# Tuning a helical minibinder against a Ramlibacter GAF domain protein

The starting design is a 73-residue minibinder that lays two helices against a mostly helical surface of its target, a GAF domain-containing protein from Ramlibacter.

Target sequence: MTPAPQQSVEHPDFIAIEEGFAVATADGAQDCRLARLSELLEKVREQLKMDVVFVSQFVEGSRVLRWVRTAAGVPVTVRSGDAGPREESYCQKVVDGRLPQVIRDARAHPVSAAMPATQAVGVGAHLSVPIRLSDGTIYGTVCCFSHRPFPWLGERDAQTLRAVADVVARVLERPRVN

Starting binder: QKKREAEAELMKFMRRMQDEKKEKLEEFEEAISKGEDDDDDEEFEEIRKELVEDLISFMELMRLIYEIMIDDQ

The predicted pose of the binder on its target:
Amino acid sequence: MTPAPQQSVEHPDFIAIEEGFAVATADGAQDCRLARLSELLEKVREQLKMDVVFVSQFVEGSRVLRWVRTAAGVPVTVRSGDAGPREESYCQKVVDGRLPQVIRDARAHPVSAAMPATQAVGVGAHLSVPIRLSDGTIYGTVCCFSHRPFPWLGERDAQTLRAVADVVARVLERPRVN
Amino acid sequence: QKKREAEAELMKFMRRMQDEKKEKLEEFEEAISKGEDDDDDEEFEEIRKELVEDLISFMELMRLIYEIMIDDQ
């Protein structure tokens, strides 16, 4: 019995190869949760009025982008699967305090302005918070950025993103079968 | 039961943030009514609209978070 034709549904979960966690496709509940993570990331991007949202996953010495969502009409400058050295990343610098979680203009901050990615990716406003798992390890970060500066970006926005990061952590840790 | 407590803490935190956005809108509306209400109505309406949209968008985010956490039950 061939599975139902995926073409007529056009649901991302059935093709769930977009992210590195597609390995969980053997569990339908797991796939639904991952699809809901993409929806959650898109909603918070919209709420914060950002151009781009993603998870940065730390894998050994690398940082890998997951679930990248770019606003309609905004040129794509980063994609899911993009990887680079963890030590050189925005996300590592935020986690270890070399960069603040709230950056209103990455081109104006001396540390981020010196990073090649700022120019290459086009980073203006940047907001990033850690994803802490229950065992205390840091899975990575939830990140949003805009190509333009956002002068009003502040701590309330970081608090919103932290709530989302907590949900992401819980979903990542809760393999459930429906 | 730790998971239920953590979920309750998260939702309580989100409700507090929603309340802060409601308070910001109320303070703006009170300030307008005390000022003088017949000038620059279009400018004030634009700001009010942005505050209302921000609150509604946040409430939609909260609803999605709640749905995700329920689905994990």
């Amino acid at each position: 019995m061939t599975p139902a034709p995926q073409q007529s549904v056009e649901h991302p979960d059935f093709i769930a190869i977009e992210e590195g966690f597609a390995v969980a496709t053997a569990d339908g509940a797991q796939d639904c949760r991952l699809a809901r993570l993409s929806e959650l990331l898109e909603k918070v991007r919209e709420q914060l009025k950002m151009d781009v949202v993603f998870v940065s996953q730390f894998v050994e010495g690398s940082r890998v982008l997951r679930w990248v969502r770019t606003a309609a009409g905004v040129p794509v400058t980063v994609r899911s699967g993009d990887a680079g050295p963890r030590e050189e990343s925005y996300c590592q610098k935020v986690v270890d305090g070399r960069l603040p979680q709230v950056i209103r203009d990455a081109r104006a901050h001396p540390v981020s302005a010196a990073m090649p990615a700022t120019q290459a990716v086009g980073v203006g406003a940047h907001l990033s918070v850690p994803i802490r798992l229950s065992d205390g390890t840091i899975y990575g970060t939830v990140c949003c950025f805009s190509h333009r500066p956002f002068p009003w970006l502040g701590e309330r926005d970081a608090q919103t993103l932290r709530a989302v990061a907590d949900v992401v952590a819980r979903v990542l840790e809760r393999p459930r079968v429906n | 039961q730790k998971k239920r407590e953590a979920e309750a803490e998260l939702m309580k935190f989100m409700r507090r943030m929603q309340d802060e956005k409601k308070e910001k809108l109320e303070e703006f509306e009170e300030a307008i009514s005390k000022g003088e209400d017949d000038d620059d109505d279009e400018e004030f309406e634009e700001i009010r609209k942005e505050l209302v949209e921000d609150l509604i968008s946040f409430m939609e985010l909260m609803r999605l978070i709640y749905e995700i956490m329920i689905d994990d039950q």

On binder helix 1, L10 and M14 rest against target A163, F13 meets target Q159, and E20 forms a salt bridge with target R156. Helix 2 sets F58, L61, L64, I65 and I68 along a surface that includes target L40, V44, Q47 and V167. Around this hydrophobic strip, binder D54 hydrogen-bonds to target Q47, E60 and E67 pair with target K43 and R36 respectively, and D72 lies against target R174.

All structures and binding changes here are computed predictions, not measurements. Each mutant is made from, and compared with, the current lead, meaning the best design so far. Mutations always refer to the binder.

## The binder's tail and its neighbors

Which way does affinity for the target move with Q73E?

Prediction: It stays about where it is. Binder Q73, in the terminal loop, has no lasting contact with the target. Glutamate could attract the positively charged target R170, but only grazes it. The starting design remains the current lead.

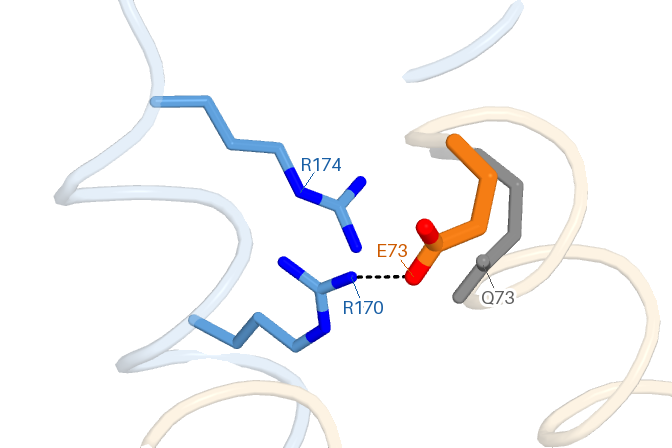
Q73E beside target R170 and R174, with the old side chain in gray, the new one in orange and target residues in blue. In every panel, a dashed line is a polar contact in that particular model; the text counts only contacts that most of the models share.

Would the A6E/I65M mutant outcompete the current lead?

Prediction: Plausibly not; they look evenly matched. On helix 1, E6 forms a salt bridge with target R170, which alanine hardly reaches. On helix 2, M65 keeps isoleucine's contact with target V167 and adds A163 and V164, while binder L61 also reaches V164. Extra contacts need not mean tighter predicted binding, and neither mutation is kept.

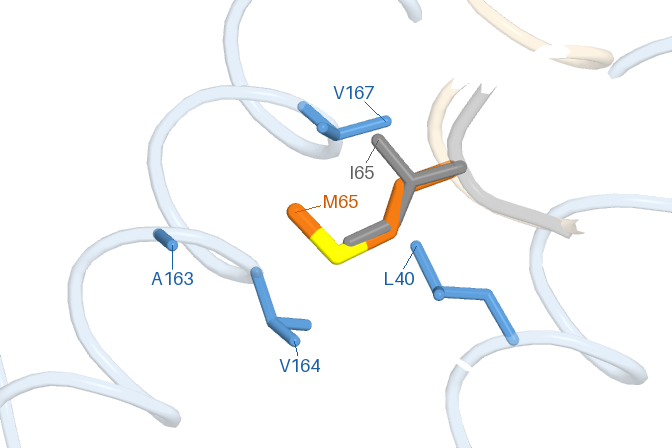
I65M with target L40, A163, V164 and V167.

Where does the Q73S mutant land relative to the current lead?

Prediction: On par. Like the longer glutamine, serine finds no stable partner on the target, so the tail's tip seems to matter little. The lead is unchanged.

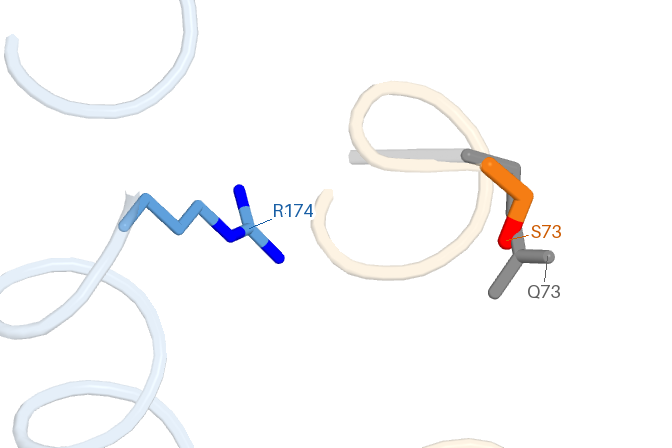
Q73S with target R174.

Would L64F/D72L hurt the binder's grip on the target?

Prediction: No, binding should hold steady. On helix 2, F64 keeps leucine's contacts with target E39 and L40 and adds R36 and K43. Where aspartate meets only target R174, L72 lies against R170, V171 and R174, with a backbone hydrogen bond to the last. However, binder E60 loses its salt bridge to target K43. Gains and losses may cancel, and the pair is set aside.

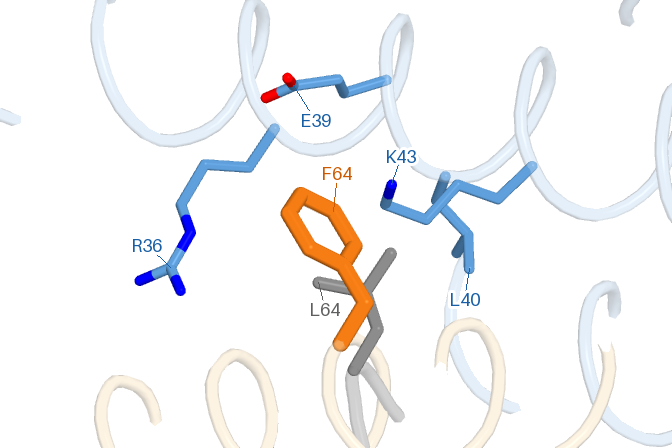
L64F with target R36, E39, L40 and K43.

## Along helix 1

In which direction does M17S move the affinity?

Prediction: Neither up nor down. Binder M17 only skims target R156, Q159 and T160, so there is probably little to lose when serine falls out of reach. Elsewhere, binder D72 gains packing and a salt bridge with target R170. The lead keeps its methionine.

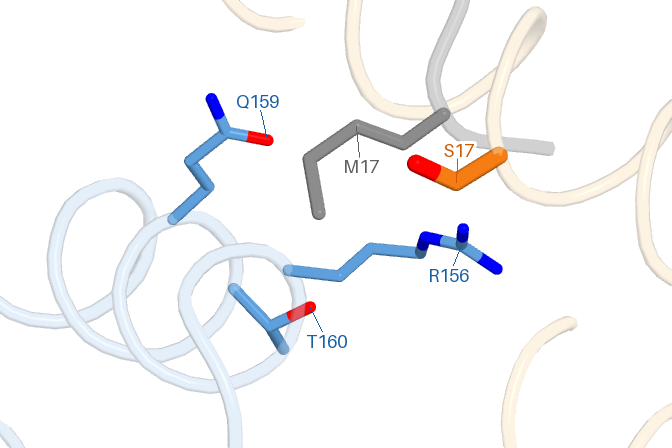
M17S with target R156, Q159 and T160.

Would the E20W mutant beat the current lead to the target?

Prediction: No, plausibly it would lose. Tryptophan gives up the salt bridge to target R156 and settles against T160 and A163, and the binder shifts. Binder F13 moves from target Q159 to V167, binder M17 reaches target A163, and binder E27 takes over the bridge to R156. Binder L10 and F58 lose their packing against target A163 and Q47, respectively. The bulky indole may fit only by disturbing the rest of the interface, and it is dropped.

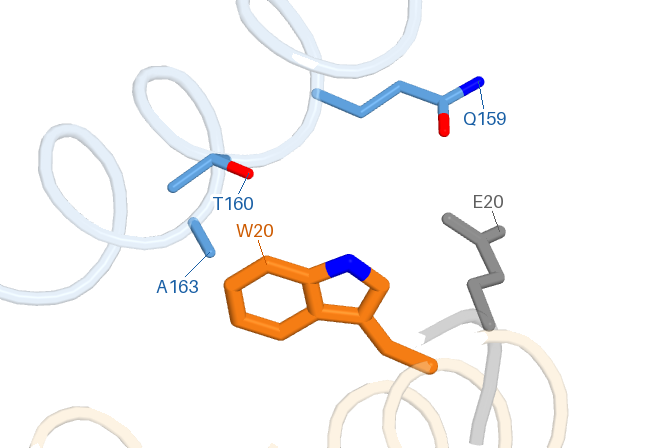
E20W with target Q159, T160 and A163, the old binder overlaid on the new pose.

Where does A6N stand against the current lead?

Prediction: About level. Asparagine turns alanine's faint touch on target R170 into a hydrogen bond involving the backbone. Such a bond may do little more than replace one to water, and the mutation is not kept.

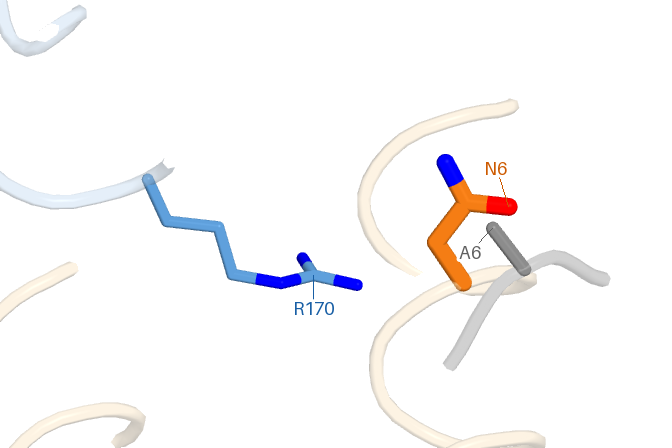
A6N with target R170.

## The hydrophobic strip of helix 2

Would F58D/E60L loosen the binder's hold?

Prediction: Yes, it would weaken binding greatly. In the lead, F58 rests against target Q47 and E60 pairs with target K43. The mutant cannot be placed reliably on the target, so its contacts are unknown. Putting a charge in the hydrophobic strip and removing a salt bridge could both be costly, but their shares cannot be separated. Both mutations are discarded.

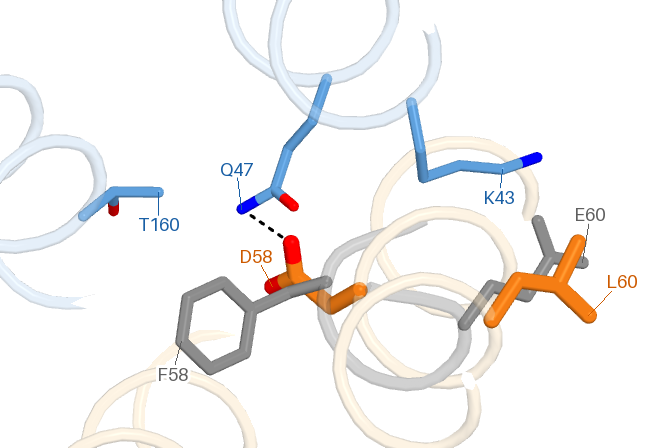
F58D/E60L with target K43, Q47 and T160.

Which way does affinity go with F58T?

Prediction: Downward. Threonine replaces the ring's packing against target Q47 with a hydrogen bond. Binder S57 now leans on Q47, while binder D54 loses its hydrogen bond there. A small polar group seems a poor substitute for a broad nonpolar surface, so F58 stays.

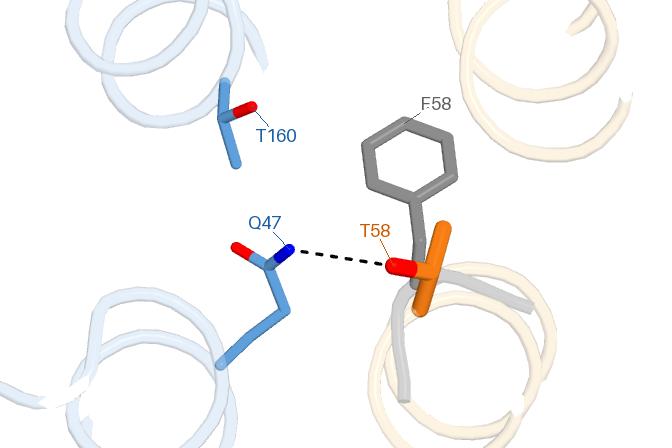
F58T with target Q47 and T160.

Would the F58S mutant win a contest with the current lead?

Prediction: No, it would probably lose. S58 makes a backbone hydrogen bond with target Q47, and binder F13 gains contact with target A163, but the ring's packing is gone. Serine and threonine both bond to Q47 and both fall short, which suggests that this position needs phenylalanine's bulk and hydrophobicity. The lead stands.

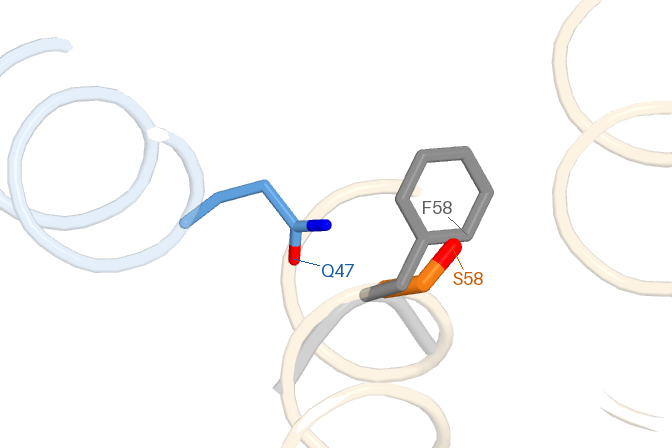
F58S with target Q47, the old binder overlaid on the new pose.

Where does L64F/I68M land relative to the current lead?

Prediction: Below it. F64 again spreads to target R36 and K43, and binder E60 again loses its salt bridge. M68 touches the same target residues as isoleucine: R36, L40 and V167. Flexible methionine may fit less snugly than branched isoleucine, or F64 may carry a cost that L72 offsets in the earlier pairing. Neither mutation is tested alone, and neither is kept.

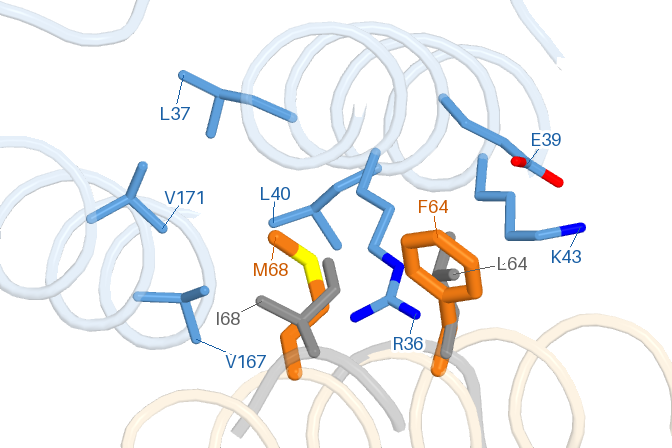
L64F/I68M amid target residues including R36, E39, L40, K43 and V167.

## The flanks of the strip

Would K21R hurt the binder's grip?

Prediction: No, it should stay much the same. On helix 1, lysine just brushes target Q47, whereas arginine sits near target R156. Neighboring positive charges are generally unfavorable, though no clear penalty appears here. The lead retains K21.

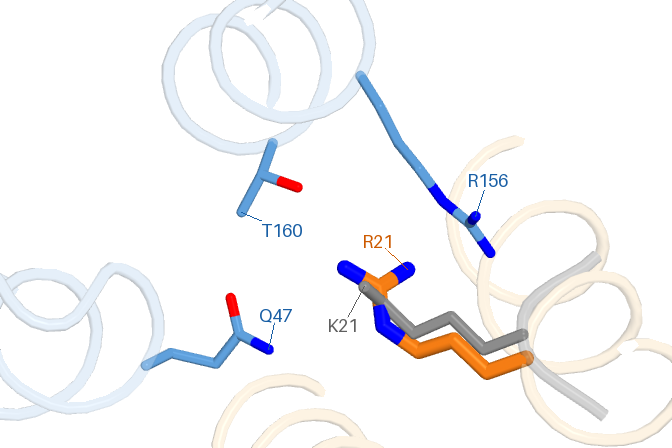
K21R with target Q47, R156 and T160.

Which direction does affinity take with F13S?

Prediction: Upward. On helix 1, phenylalanine lies against target Q159, while serine has no persistent contact. The contacts do not explain the gain, though shedding a large ring might let the helix sit more comfortably. The F13S mutant becomes the current lead.

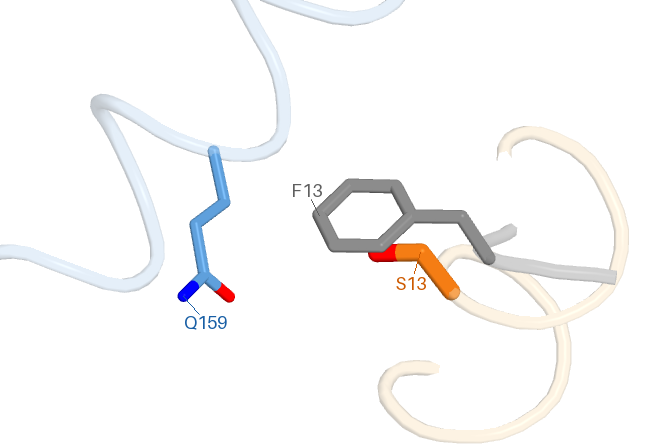
F13S with target Q159.

Would the S57T mutant outcompete this lead?

Prediction: Probably not; the two look well matched. In the lead, S57 on helix 2 hydrogen-bonds to target Q47. Threonine, with its extra methyl group, rests against Q47 instead. The exchange appears even, and serine stays.

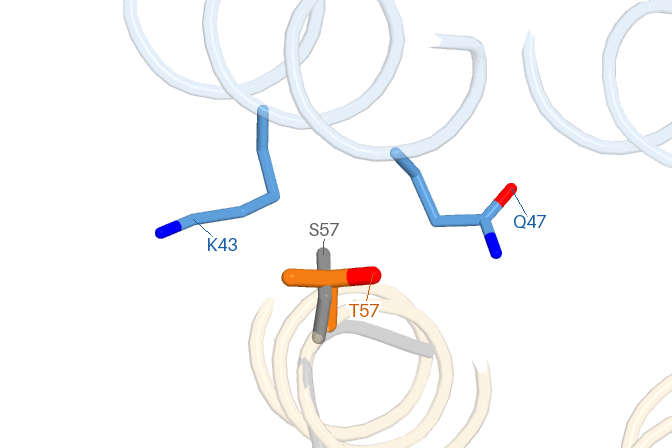
S57T with target K43 and Q47.

Where does M17L/D72L stand beside the current lead?

Prediction: Above it. Binder M17 lies against target Q159 and T160 in the lead, whereas L17 meets R156 and Q159. At the end of helix 2, L72 gives up aspartate's salt bridge with target R174 but still rests on it, adds a backbone hydrogen bond there, and reaches target R170 and V171. Leucine may suit this patch because arginine's hydrocarbon stem, like valine, offers nonpolar surface. Neither mutation is isolated, so the credit goes to the pair, and both join F13S in the current lead.

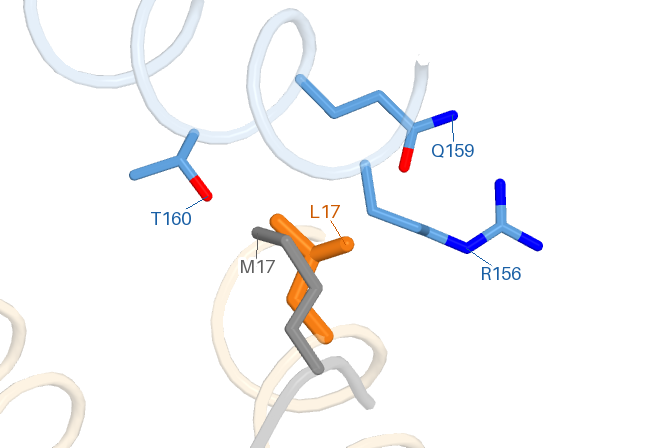
M17L with target R156, Q159 and T160.

Would E20F/V52K weaken the binder's hold?

Prediction: No, binding should be about the same. F20 loses the salt bridge to target R156 but stays against that residue and reaches Q159. Binder position 52, on helix 2, makes no lasting contact as valine or lysine. Helix 1 trades contacts: A6 meets target R170, and S13 touches target A163 and hydrogen-bonds to D166, while binder L10 and M14 leave target A163 and binder L17 leaves target Q159. These changes may balance, and the pair is not carried forward.

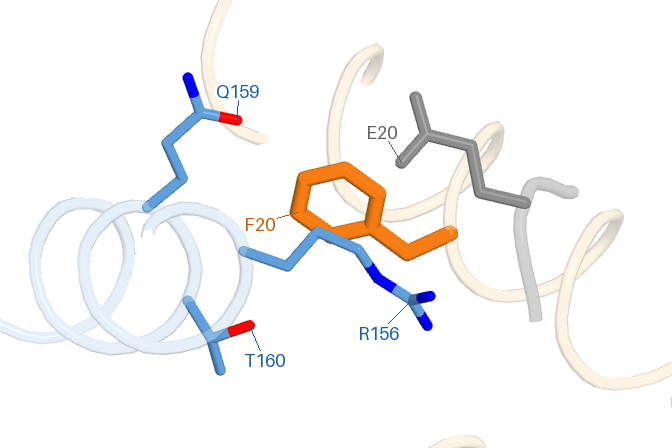
E20F with target R156, Q159 and T160.

## The interface as a whole

The best design is F13S/M17L/D72L. It is predicted to bind better than the starting design, and its interface is modelled with confidence.

Final binder: QKKREAEAELMKSMRRLQDEKKEKLEEFEEAISKGEDDDDDEEFEEIRKELVEDLISFMELMRLIYEIMIDLQ

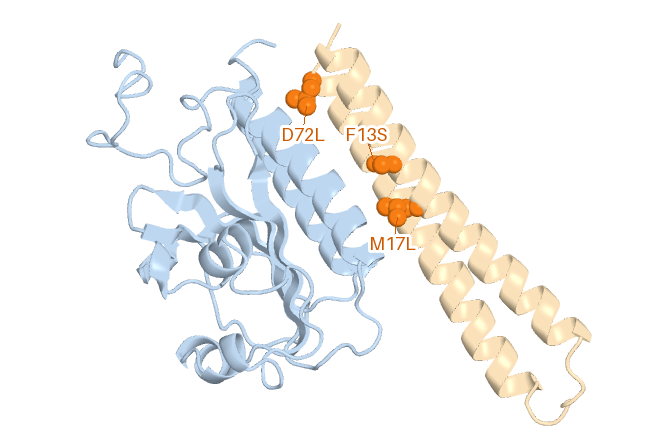
The final complex, with the target in pale blue, the binder in pale orange and the side chains changed by F13S/M17L/D72L as orange spheres.

The predictions favor a hydrophobic strip on helix 2, where F58, L61, L64, I65, I68 and M69 cover the surface around target L40, V44, Q47 and V167. The clearest preference is for a large nonpolar side chain at binder position 58. Acidic residues border the strip, with D54 bonding to target Q47, E60 to target K43, and E67 and D71 to target R36, although none is tested alone.

On helix 1, the favored design sets L10 and M14 against target A163 and pairs E7 and E20 with target R170 and R156. The predictions prefer small serine to phenylalanine at binder position 13, and favor leucines at 17 and 72 when introduced together.

They argue against small polar residues at binder position 58, against F58D/E60L above all, and against L64F/I68M. They also disfavor tryptophan at binder position 20, although phenylalanine there is tolerated alongside V52K in a later lead. New polar contacts from binder positions 6 and 73 to target R170 bring no clear predicted gain, so an added contact is best judged by how the whole interface responds.